A nanobody against a giant-virus proliferating cell nuclear antigen

The surface covered by the starting nanobody is mostly loops, with short stretches of strand. It includes a segment near the target's N-terminus and belongs to proliferating cell nuclear antigen from Megamimivirinae, possibly just one domain of that protein.

Target sequence: MQNTTENFLELVIEKEHVSTLKYTIEIVCSHKSCKIIFDSSTCEDKNKSNIILISQDENKNSVFRAEINATKLRYFNCSVPKVNINVCSQLLANGFSKISSNDPVIIYIKNTKDELFFYNLDKNNNHY

Starting nanobody: EVQLVESGGGLVQAGGSLRLSCVASGIRLKRNKQAWYRQPPGNERDWVATINTNYTYYADSVKGRFTVSRDNAKNTLYLQMNSLEPEDTATYYCWDHKGQIWGQGTLVTVSS

Predicted starting complex, target first:
């Protein structure tokens, strides 16, 4: 399947890193909401690009912060250098509990929506 | 051979306008994502604008003044630059996401 650039943001996490991703999301989602920052500061240098998950206690007593370096991704394609979104931690954690660690994960945002999609990719790159 | 060639740069007074062109060969711009970047003298290359299908995105510093567009029949990407400021002085590059390729650049100098 050809890598498409039609989504506003699209990335694929290789299966070797999916268990770590799921564990990271469980930790970060211990607070009510989570900020996700997709930072592709330059399109040509994956070593400087990161996915940052930040959650903070409502009373600001604790902060969880995790980084996933873009070098661990099959690809990381974003229409703008930096995207910040806020997500409900429970929805994110529940969604990722259904993700299998045996296959890669695609994460994307469509051009007109502020909605995060994520699915496993089978060997033919179909979403499941 | 895949190639992107920018043109239309030059010297212009502040408040003026320029239209940059980026002609592609060996790759189709249609249904792909392209961007304009600029490199001010002595500085790093900065993102300016992106076109993705029918959606466009702009850096805050150029929003409302610059317009990116594409003519698929001519396989050409454009950047219309209005209300130019001295801070817009830079070499402007086009970028094709699918081909992962830069053009050679065209110099824009905005005098005060």
């Amino acid at each position: 399947m050809q890598n498409t650039t039609e989504n506003f943001l699209e990335l694929v996490i290789e299966k070797e890193h999916v268990s770590t991703l799921k564990y990271t999301i469980e930790i970060v989602c211990s607070h009510k909401s989570c900020k996700i920052i997709f930072d592709s500061s330059t399109c040509e240098d994956k070593n400087k690009s990161n996915i940052i998950l930040i959650s903070q206690d409502e009373n600001k007593n604790s902060v969880f912060r995790a980084e996933i370096n873009a070098t661990k991704l099959r690809y990381f394609n974003c229409s703008v250098p930096k995207v910040n979104i806020n997500v409900c931690s429970q929805l994110l954690a529940n969604g990722f509990s259904k993700i299998s660690s045996n296959d890669p994960v695609i994460i994307y945002i469509k051009n007109t929506k502020d909605e995060l999609f994520f699915y496993n990719l089978d060997k033919n790159n179909n979403h499941y | 051979e895949v190639q992107l060639v920018e043109s239309g740069g030059g010297l212009v007074q502040a408040g003026g306008s320029l239209r940059l062109s980026c002609v592609a060969s060996g790759i189709r711009l249609k249904r792909n994502k392209q961007a304009w970047y600029r490199q001010p003298p002595g500085n790093e290359r900065d993102w300016v604008a992106t076109i993705n299908t029918n959606y466009t995105y702009y850096a805050d510093s150029v929003k409302g003044r610059f317009t990116v567009s594409r003519d698929n029949a001519k396989n050409t990407l454009y950047l219309q630059m209005n209300s130019l400021e001295p801070e817009d002085t830079a070499t402007y590059y086009c970028w094709d996401h699918k081909g992962q390729i830069w053009g050679q650049g065209t110099l824009v100098t905005v005098s005060s």

All structures and outcomes here are computed predictions, not laboratory measurements. Numbering is sequential along each chain rather than by an antibody scheme. Swapped residues always belong to the binder, and the residues they touch belong to the target. Each mutant is made from, and compared with, the best design so far, called the incumbent.

Is predicted binding preserved in p.Lys30Asn/p.Thr53Gly? Lys30, in CDR1, has no steady contact, and Thr53, in CDR2, grazes Glu6.

Result: Preserved and improved, so this mutant becomes the incumbent. Asn30 hydrogen-bonds to the backbone of Gln2 and pairs backbone to backbone with Thr4, while Gly53 lies lightly against Asn3, Thr4 and Thr5. The binder's Tyr55 gains packing on Thr5 and its framework Arg70 and Asn72 bond to Asn3, although its Asn52 loses a bond to the Asn7 backbone. Together, the smaller residues may let the target's N-terminus settle in.

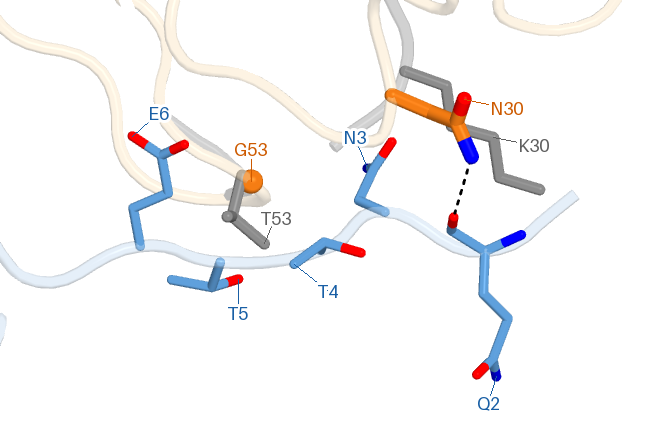
The p.Lys30Asn/p.Thr53Gly swaps beside target Gln2 through Glu6, with old side chains gray, new ones orange and target residues blue. In every panel, a dashed line is a polar contact in that particular model; some don't hold up in repeat predictions, and the text doesn't count them.

Is p.Asn32Thr/p.Tyr55Phe predicted to bind more strongly? Asn32, in CDR1, brushes Glu6, and Tyr55, in CDR2, rests on Thr5 and Asn111.

Result: No, far more weakly, with no reliable placement on the target. The earlier contacts do not explain why such mild swaps cost so much.

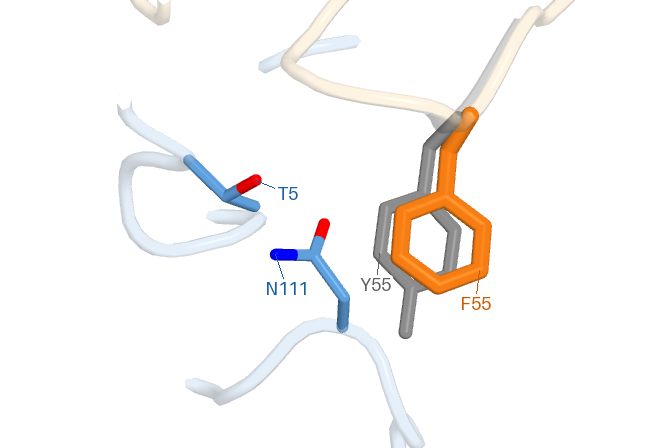
The p.Tyr55Phe swap overlaid on the earlier pose, near target Thr5 and Asn111.

Is p.Asn52Tyr/p.Gly53Asn/p.Tyr57Ile a predicted gain or loss? All three lie in CDR2. Asn52 bonds to Asn111 and the Glu6 backbone, Gly53 skims the N-terminal segment, and Tyr57 packs against Phe8, Ser79 and Val80 while bonding to Asn111.

Result: Seemingly a large loss, without a dependable pose. Added bulk at 52 and 53 may crowd the target, and isoleucine offers neither tyrosine's ring nor its hydroxyl.

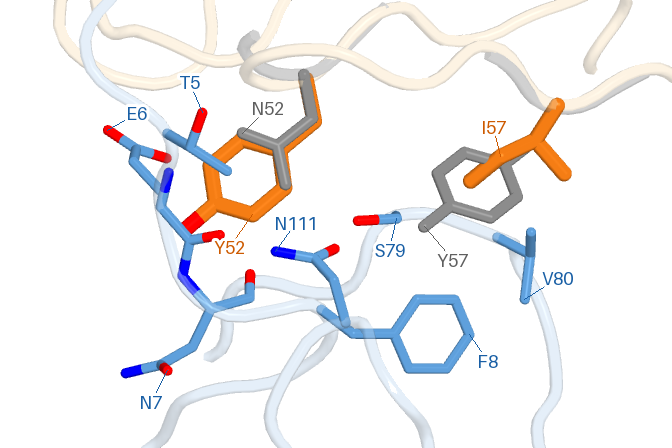
The p.Asn52Tyr/p.Tyr57Ile swaps overlaid on the earlier pose, near target Glu6, Phe8, Val80 and Asn111.

Which prediction fits p.Tyr55Phe/p.His97Arg: beneficial, detrimental or neutral? Tyr55 leans on Thr5 and Asn111, and His97, in CDR3, hydrogen-bonds to Asn77.

Result: Strongly detrimental. No trustworthy complex emerges, and the old contacts cannot say whether one swap or the pairing is responsible.

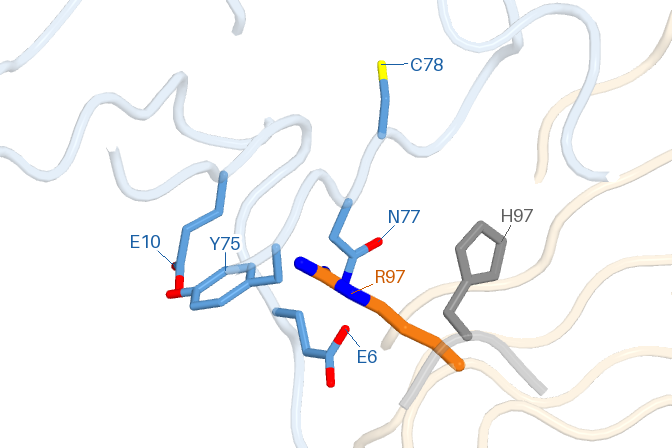
The p.His97Arg swap overlaid on the earlier pose, near target Glu6, Asn77 and Cys78.

Does modelled binding hold up in p.Asn32Thr/p.Lys33Gln/p.His97Arg? Asn32 brushes Glu6 and His97 bonds to Asn77. Lys33, in CDR1, packs on Glu6 and Ser79 and bonds to Asn77, Ser79 and the backbones of Asn7 and Phe8.

Result: It holds and improves, and all three swaps carry forward. Thr32 grazes Thr4 and Glu6, Gln33 bonds to Glu6 and Ser79, and Arg97 packs against Asn77. Thr32 and Arg97 each appeared in a losing mutant, so context evidently matters. Neutral glutamine may accommodate a positive charge at 97 better than lysine does.

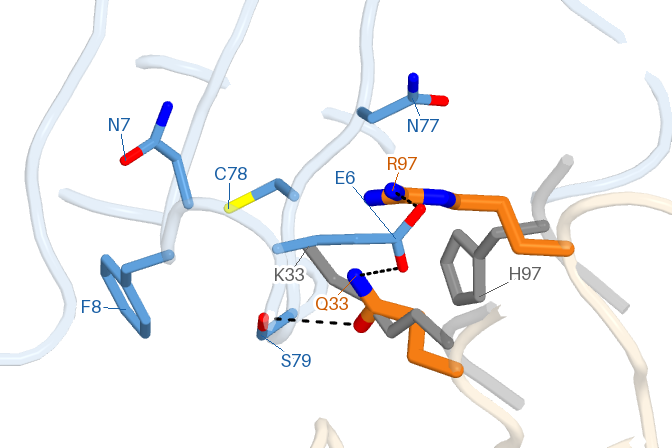
The p.Lys33Gln/p.His97Arg swaps with target Glu6, Asn77 and Ser79.

Is p.Arg31Lys/p.Asn52Leu/p.Tyr57Leu expected to bind more tightly? Arg31, in CDR1, just reaches Thr4. Asn52 engages Glu6 and Asn111, and Tyr57 covers Phe8, Ser79 and Val80 and also bonds to Asn111.

Result: No, much more weakly, and its position is uncertain. Leucine side chains cannot hydrogen-bond, so the target's Asn111 probably loses both partners.

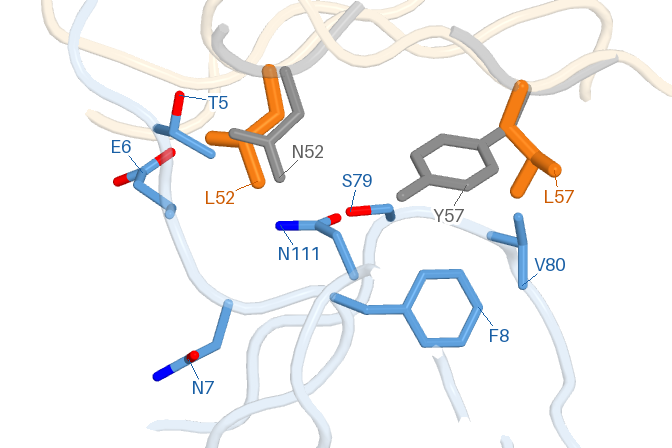
The p.Asn52Leu/p.Tyr57Leu swaps overlaid on the earlier pose, near target Glu6, Phe8 and Asn111.

Does the prediction show a gain or a loss for p.Asn30Ile/p.Asn52Leu/p.Tyr55Arg? Asn30 holds Gln2 and Thr4, Asn52 bonds to Glu6 and Asn111, and Tyr55 lies on Thr5 and Asn111.

Result: A heavy loss, in a different pose. Ile30 has no lasting contact, Leu52 packs on Asn77, and Arg55 forms a salt bridge with Glu44. That new charge pair apparently cannot replace the original polar network.

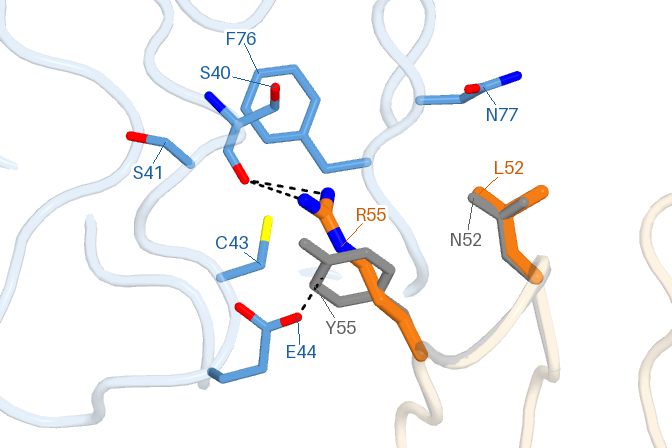
The p.Asn52Leu/p.Tyr55Arg swaps, with the old binder overlaid on the new pose, near target Glu44 and Asn77.

Is p.Tyr55Phe/p.Gln100Lys predicted to be beneficial, detrimental or neutral? Tyr55 packs against Thr5 and Asn111, while Gln100, in CDR3, has no regular partner.

Result: Beneficial, and this mutant becomes the incumbent. Phe55 keeps the same packing, and Lys100 stays clear of the target. The binder's Asn30 gains Met1, its Tyr37 gains Thr42 and its Asn52 bonds to Ser79, while its Trp102 leaves Glu44. The ring at 55 seems sufficient in this background, but Phe55 appeared in earlier losses, and neither swap can be credited alone.

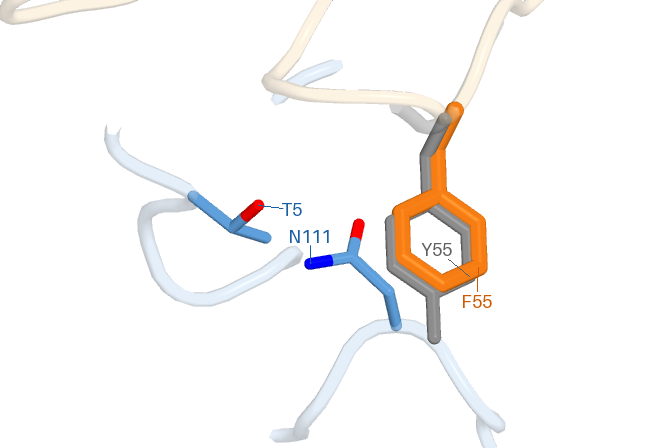
The p.Tyr55Phe swap with target Thr5 and Asn111.

Is predicted binding retained in p.Asn30His/p.Tyr57Glu? Asn30 touches Met1 and bonds to Gln2 and Thr4. Tyr57 spans Phe8, Ser79, Val80 and Asn111.

Result: No, it falls sharply, leaving no credible pose. Glutamate probably suits the greasy surface of Phe8 and Val80 poorly, though His30 may contribute.

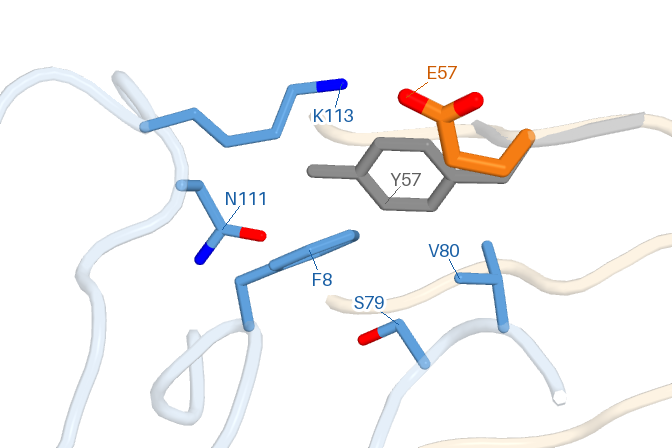
The p.Tyr57Glu swap overlaid on the earlier pose, near target Phe8, Val80 and Asn111.

Should stronger binding be expected from p.Asn30Ser/p.Asn52Glu/p.Trp95Arg? Asn30 holds the N-terminus, Asn52 bonds to Ser79, Asn111 and the Glu6 backbone, and Trp95, in CDR3, skims Cys43 and Glu44.

Result: No, far weaker binding is predicted, with no settled placement. One plausible cause is Glu52, which would put a negative charge beside the target's Glu6.

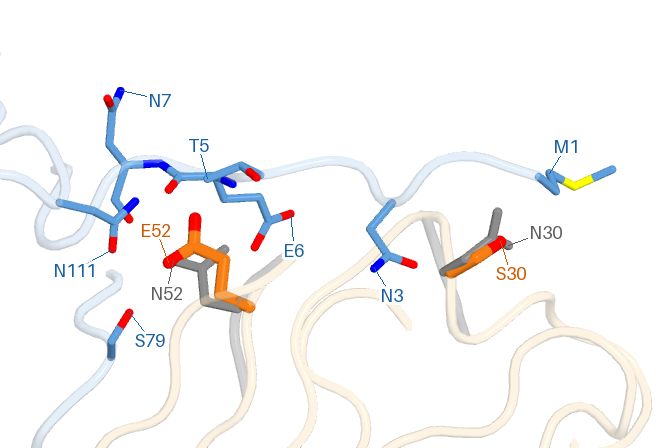
The p.Asn30Ser/p.Asn52Glu swaps overlaid on the earlier pose, near target Met1, Glu6 and Asn111.

Is p.Thr32Asp/p.Arg97Pro a computed gain or loss? In the incumbent, Thr32 bonds to Glu6. Arg97 forms salt bridges with Glu6 and Glu44, packs on Asn77 and bonds to the Cys78 backbone.

Result: Seemingly a large loss, with a shifted pose. Asp32 only grazes Asn3 through Thr5, and Pro97 only grazes Asn77. The binder's Arg31 picks up Glu6 and its Gln33 picks up Asn77 and Cys78, but its Asn30 releases the N-terminus. Removing a positive charge and adding a negative one likely suits this acidic patch badly.

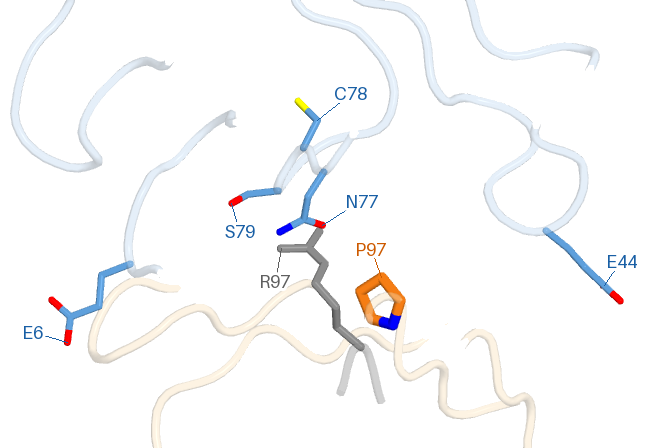
The p.Arg97Pro swap with target Glu6, Glu44 and Asn77.

Which label does the prediction give p.Tyr57Arg/p.Arg97Lys: beneficial, detrimental or neutral? Tyr57 covers Phe8, Ser79 and Val80 and bonds to Asn111, while Arg97 links Glu6, Glu44, Asn77 and Cys78.

Result: Severely detrimental, with no convincing pose. Arg57 gives up the aromatic ring, and Lys97 keeps the charge but may not reach as many partners as arginine's broad tip.

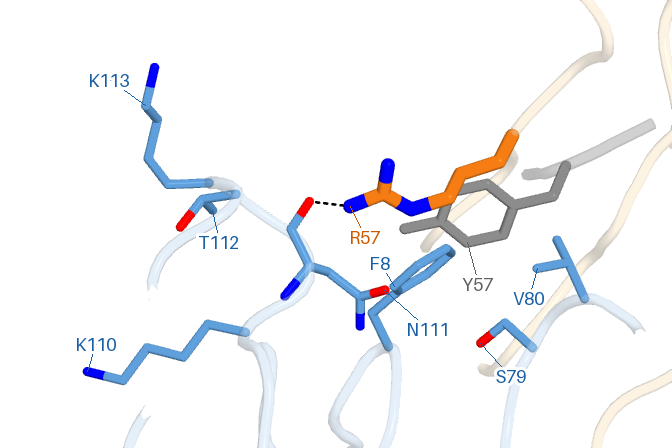
The p.Tyr57Arg swap near target Phe8, Val80, Asn111 and Lys113.

Is modelled binding preserved in p.Asn54Thr/p.Arg97Ser? Asn54, in CDR2, hydrogen-bonds to Asn3, and Arg97 pairs with Glu6 and Glu44.

Result: No, it is reduced. Thr54 merely brushes Thr5, and Ser97 keeps a hydrogen bond to Glu6. The binder's Thr32, Tyr37 and Asn52 lose their contacts with Glu6, Thr42 and Asn111, respectively. The shorter side chains seem to preserve only part of the network.

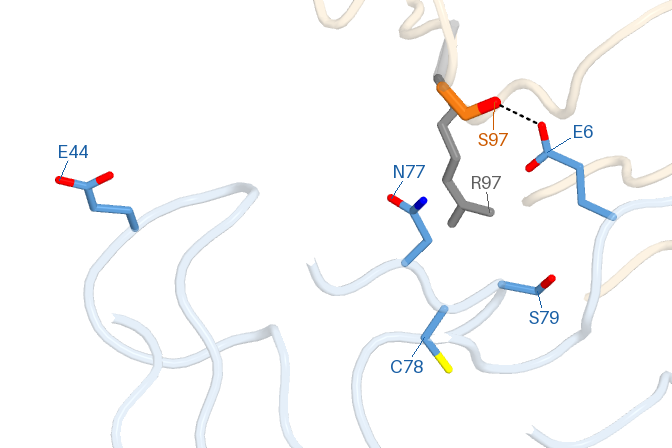
The p.Arg97Ser swap with target Glu6, Glu44 and Asn77.

Is p.Gly53Arg/p.Phe55Trp predicted to bind more strongly? Gly53 skims Asn3 through Thr5, and Phe55 rests against Thr5 and Asn111.

Result: No, far more weakly, and in another pose. Arg53 finds no steady partner, while Trp55 packs on Cys43 and Glu44. The extra bulk probably does not fit beside the target's N-terminal segment.

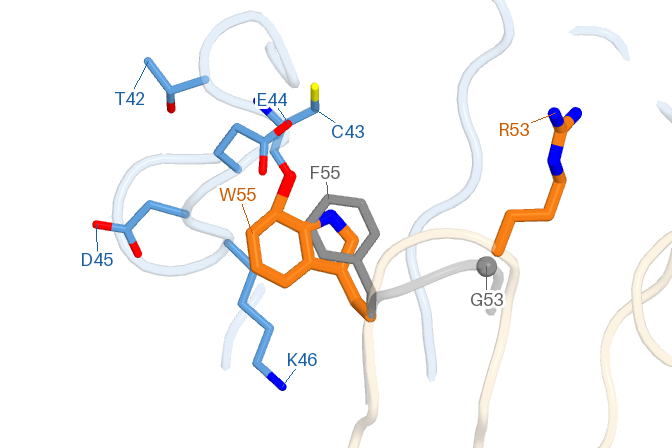
The p.Gly53Arg/p.Phe55Trp swaps, with the old binder overlaid on the new pose, near target Cys43 and Glu44.

Would p.Asn30Asp/p.Thr32Arg/p.Gln33Arg be a predicted gain or loss? Asn30 holds Met1, Gln2 and Thr4, Thr32 bonds to Glu6, and Gln33 bonds to Glu6 and Ser79.

Result: Seemingly a major loss, and the pose slides. Arg33 forms a salt bridge with Glu6 and bonds to Ser79 and the Asn7 backbone, but Asp30 and Arg32 make no lasting contact. The binder's Asn54 and Arg70 lose Asn3, and its Tyr37 loses Thr42. Losing the N-terminal grip likely outweighs the new salt bridge.

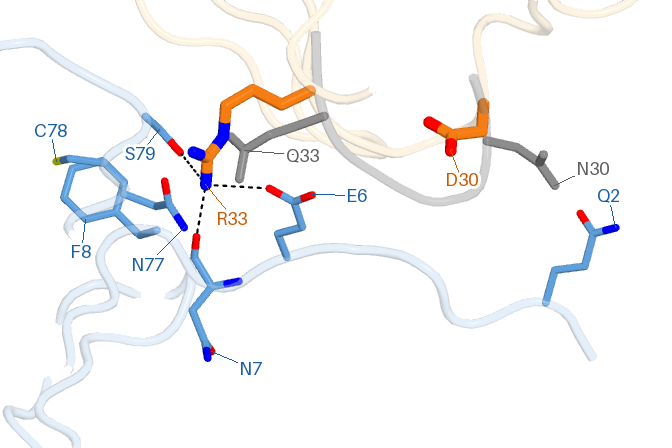
The p.Asn30Asp/p.Gln33Arg swaps with target Gln2, Glu6, Asn7 and Ser79.

Is p.Asn54Phe/p.Tyr57Asn expected to be beneficial, detrimental or neutral? Asn54 bonds to Asn3, and Tyr57 meets Phe8, Ser79, Val80 and Asn111.

Result: Highly detrimental, with no reliable arrangement. The pair puts a ring where a hydrogen bond was and a small amide where a ring packed, probably mismatching both spots.

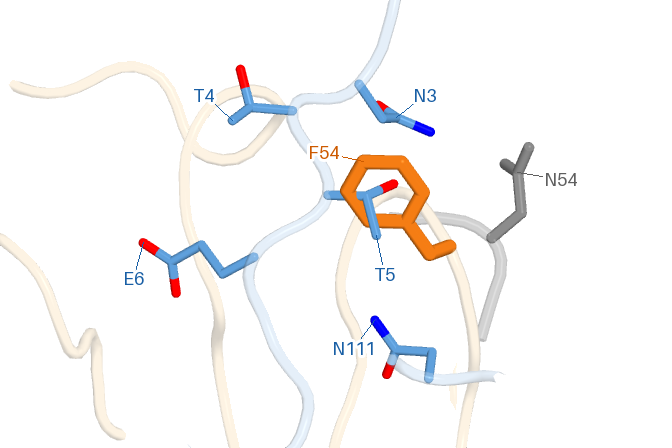
The p.Asn54Phe swap overlaid on the earlier pose, near target Asn3, Thr4 and Thr5.

Does predicted binding survive p.Gly53Asn/p.Arg97Gln? Gly53 lies lightly against Asn3 through Thr5, and Arg97 bridges Glu6 and Glu44.

Result: No, it drops steeply, and the placement is doubtful. Glutamine cannot form salt bridges, and asparagine may crowd the space glycine leaves open.

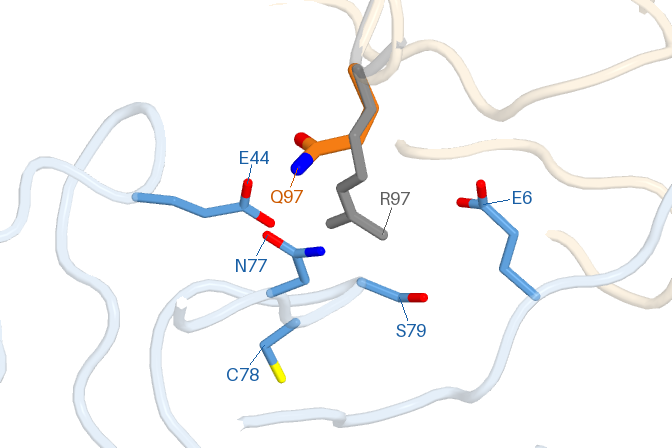
The p.Arg97Gln swap overlaid on the earlier pose, near target Glu6, Glu44 and Asn77.

Is p.Asn30Tyr/p.Gly53Asp modelled as binding more tightly? Asn30 engages Met1, Gln2 and Thr4, and Gly53 grazes the same segment.

Result: No, much more weakly, with no dependable pose. Both residues grow, which may shut out the target's N-terminus.

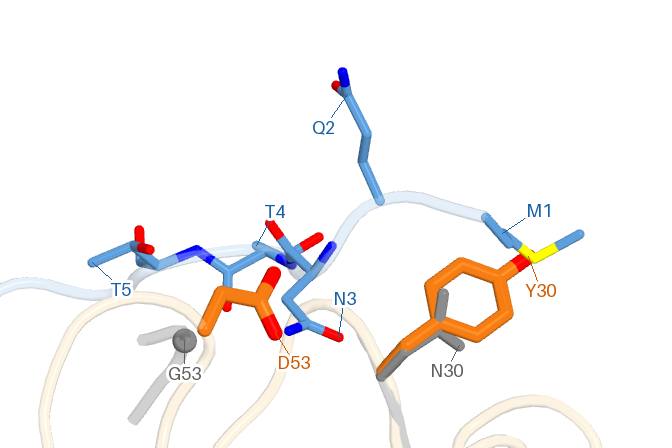
The p.Asn30Tyr/p.Gly53Asp swaps overlaid on the earlier pose, near target Met1 through Thr5.

Is p.Asn52Leu/p.Arg97Lys a predicted gain or loss? Asn52 bonds to Ser79, Asn111 and the Glu6 backbone, while Arg97 contacts Glu6, Glu44, Asn77 and Cys78.

Result: Seemingly a large loss, with no trustworthy complex. Leucine matches asparagine's size but not its polarity, and lysine may be an incomplete substitute for arginine.

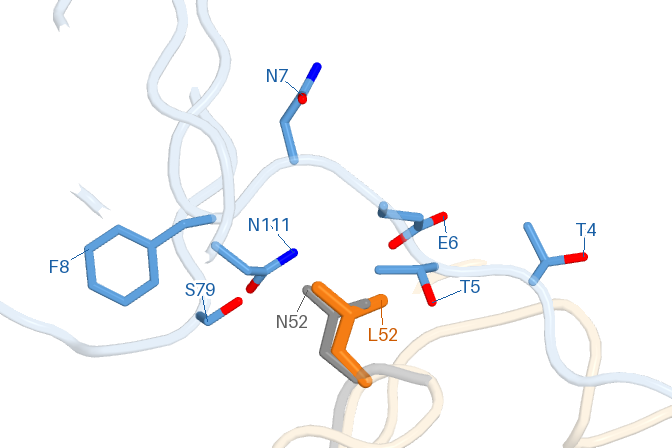
The p.Asn52Leu swap overlaid on the earlier pose, near target Glu6, Ser79 and Asn111.

The best design overall is p.Lys30Asn/p.Asn32Thr/p.Lys33Gln/p.Thr53Gly/p.Tyr55Phe/p.His97Arg/p.Gln100Lys. It is predicted to bind far better than the start, and its interface is modelled with confidence.

Final sequence: EVQLVESGGGLVQAGGSLRLSCVASGIRLNRTQQAWYRQPPGNERDWVATINGNFTYYADSVKGRFTVSRDNAKNTLYLQMNSLEPEDTATYYCWDRKGKIWGQGTLVTVSS

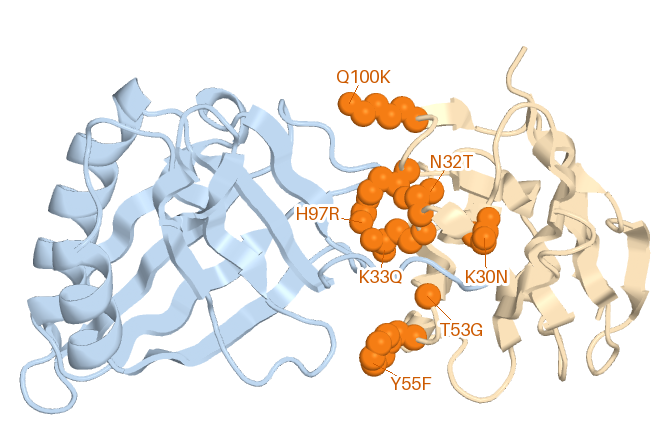
The whole final complex, with the target pale blue, the binder pale orange and side chains that differ from the start shown as orange spheres.

Because swaps always came in groups, preferences at single positions remain inferences. For the target's N-terminus, the predictions favor binder Asn30 along the backbone, Gly53 leaving room, and polar Asn54, Arg70 and Asn72 around Asn3. For the target's Glu6 and Ser79, they favor compact, neutral hydrogen-bonding groups: the binder's Thr32, Gln33, Thr50 and especially Asn52. The acidic pair Glu6 and Glu44 suits binder Arg97, at least with Gln33 alongside.

Aromatic binder residues supply much of the packing: Tyr57 on Phe8 and Val80 with a bond to Asn111, phenylalanine or tyrosine at 55 on Thr5 and Asn111, and framework Trp47, Tyr37 and Trp102 on Val80 and Pro81, Thr42, and Cys43, respectively. The predictions disfavor mutants that replace Asn30, Asn52, Tyr57 or Arg97, add bulk at 53, or bring acidic side chains toward Glu6. A new salt bridge is not predicted to compensate for losing hold of the target's N-terminus.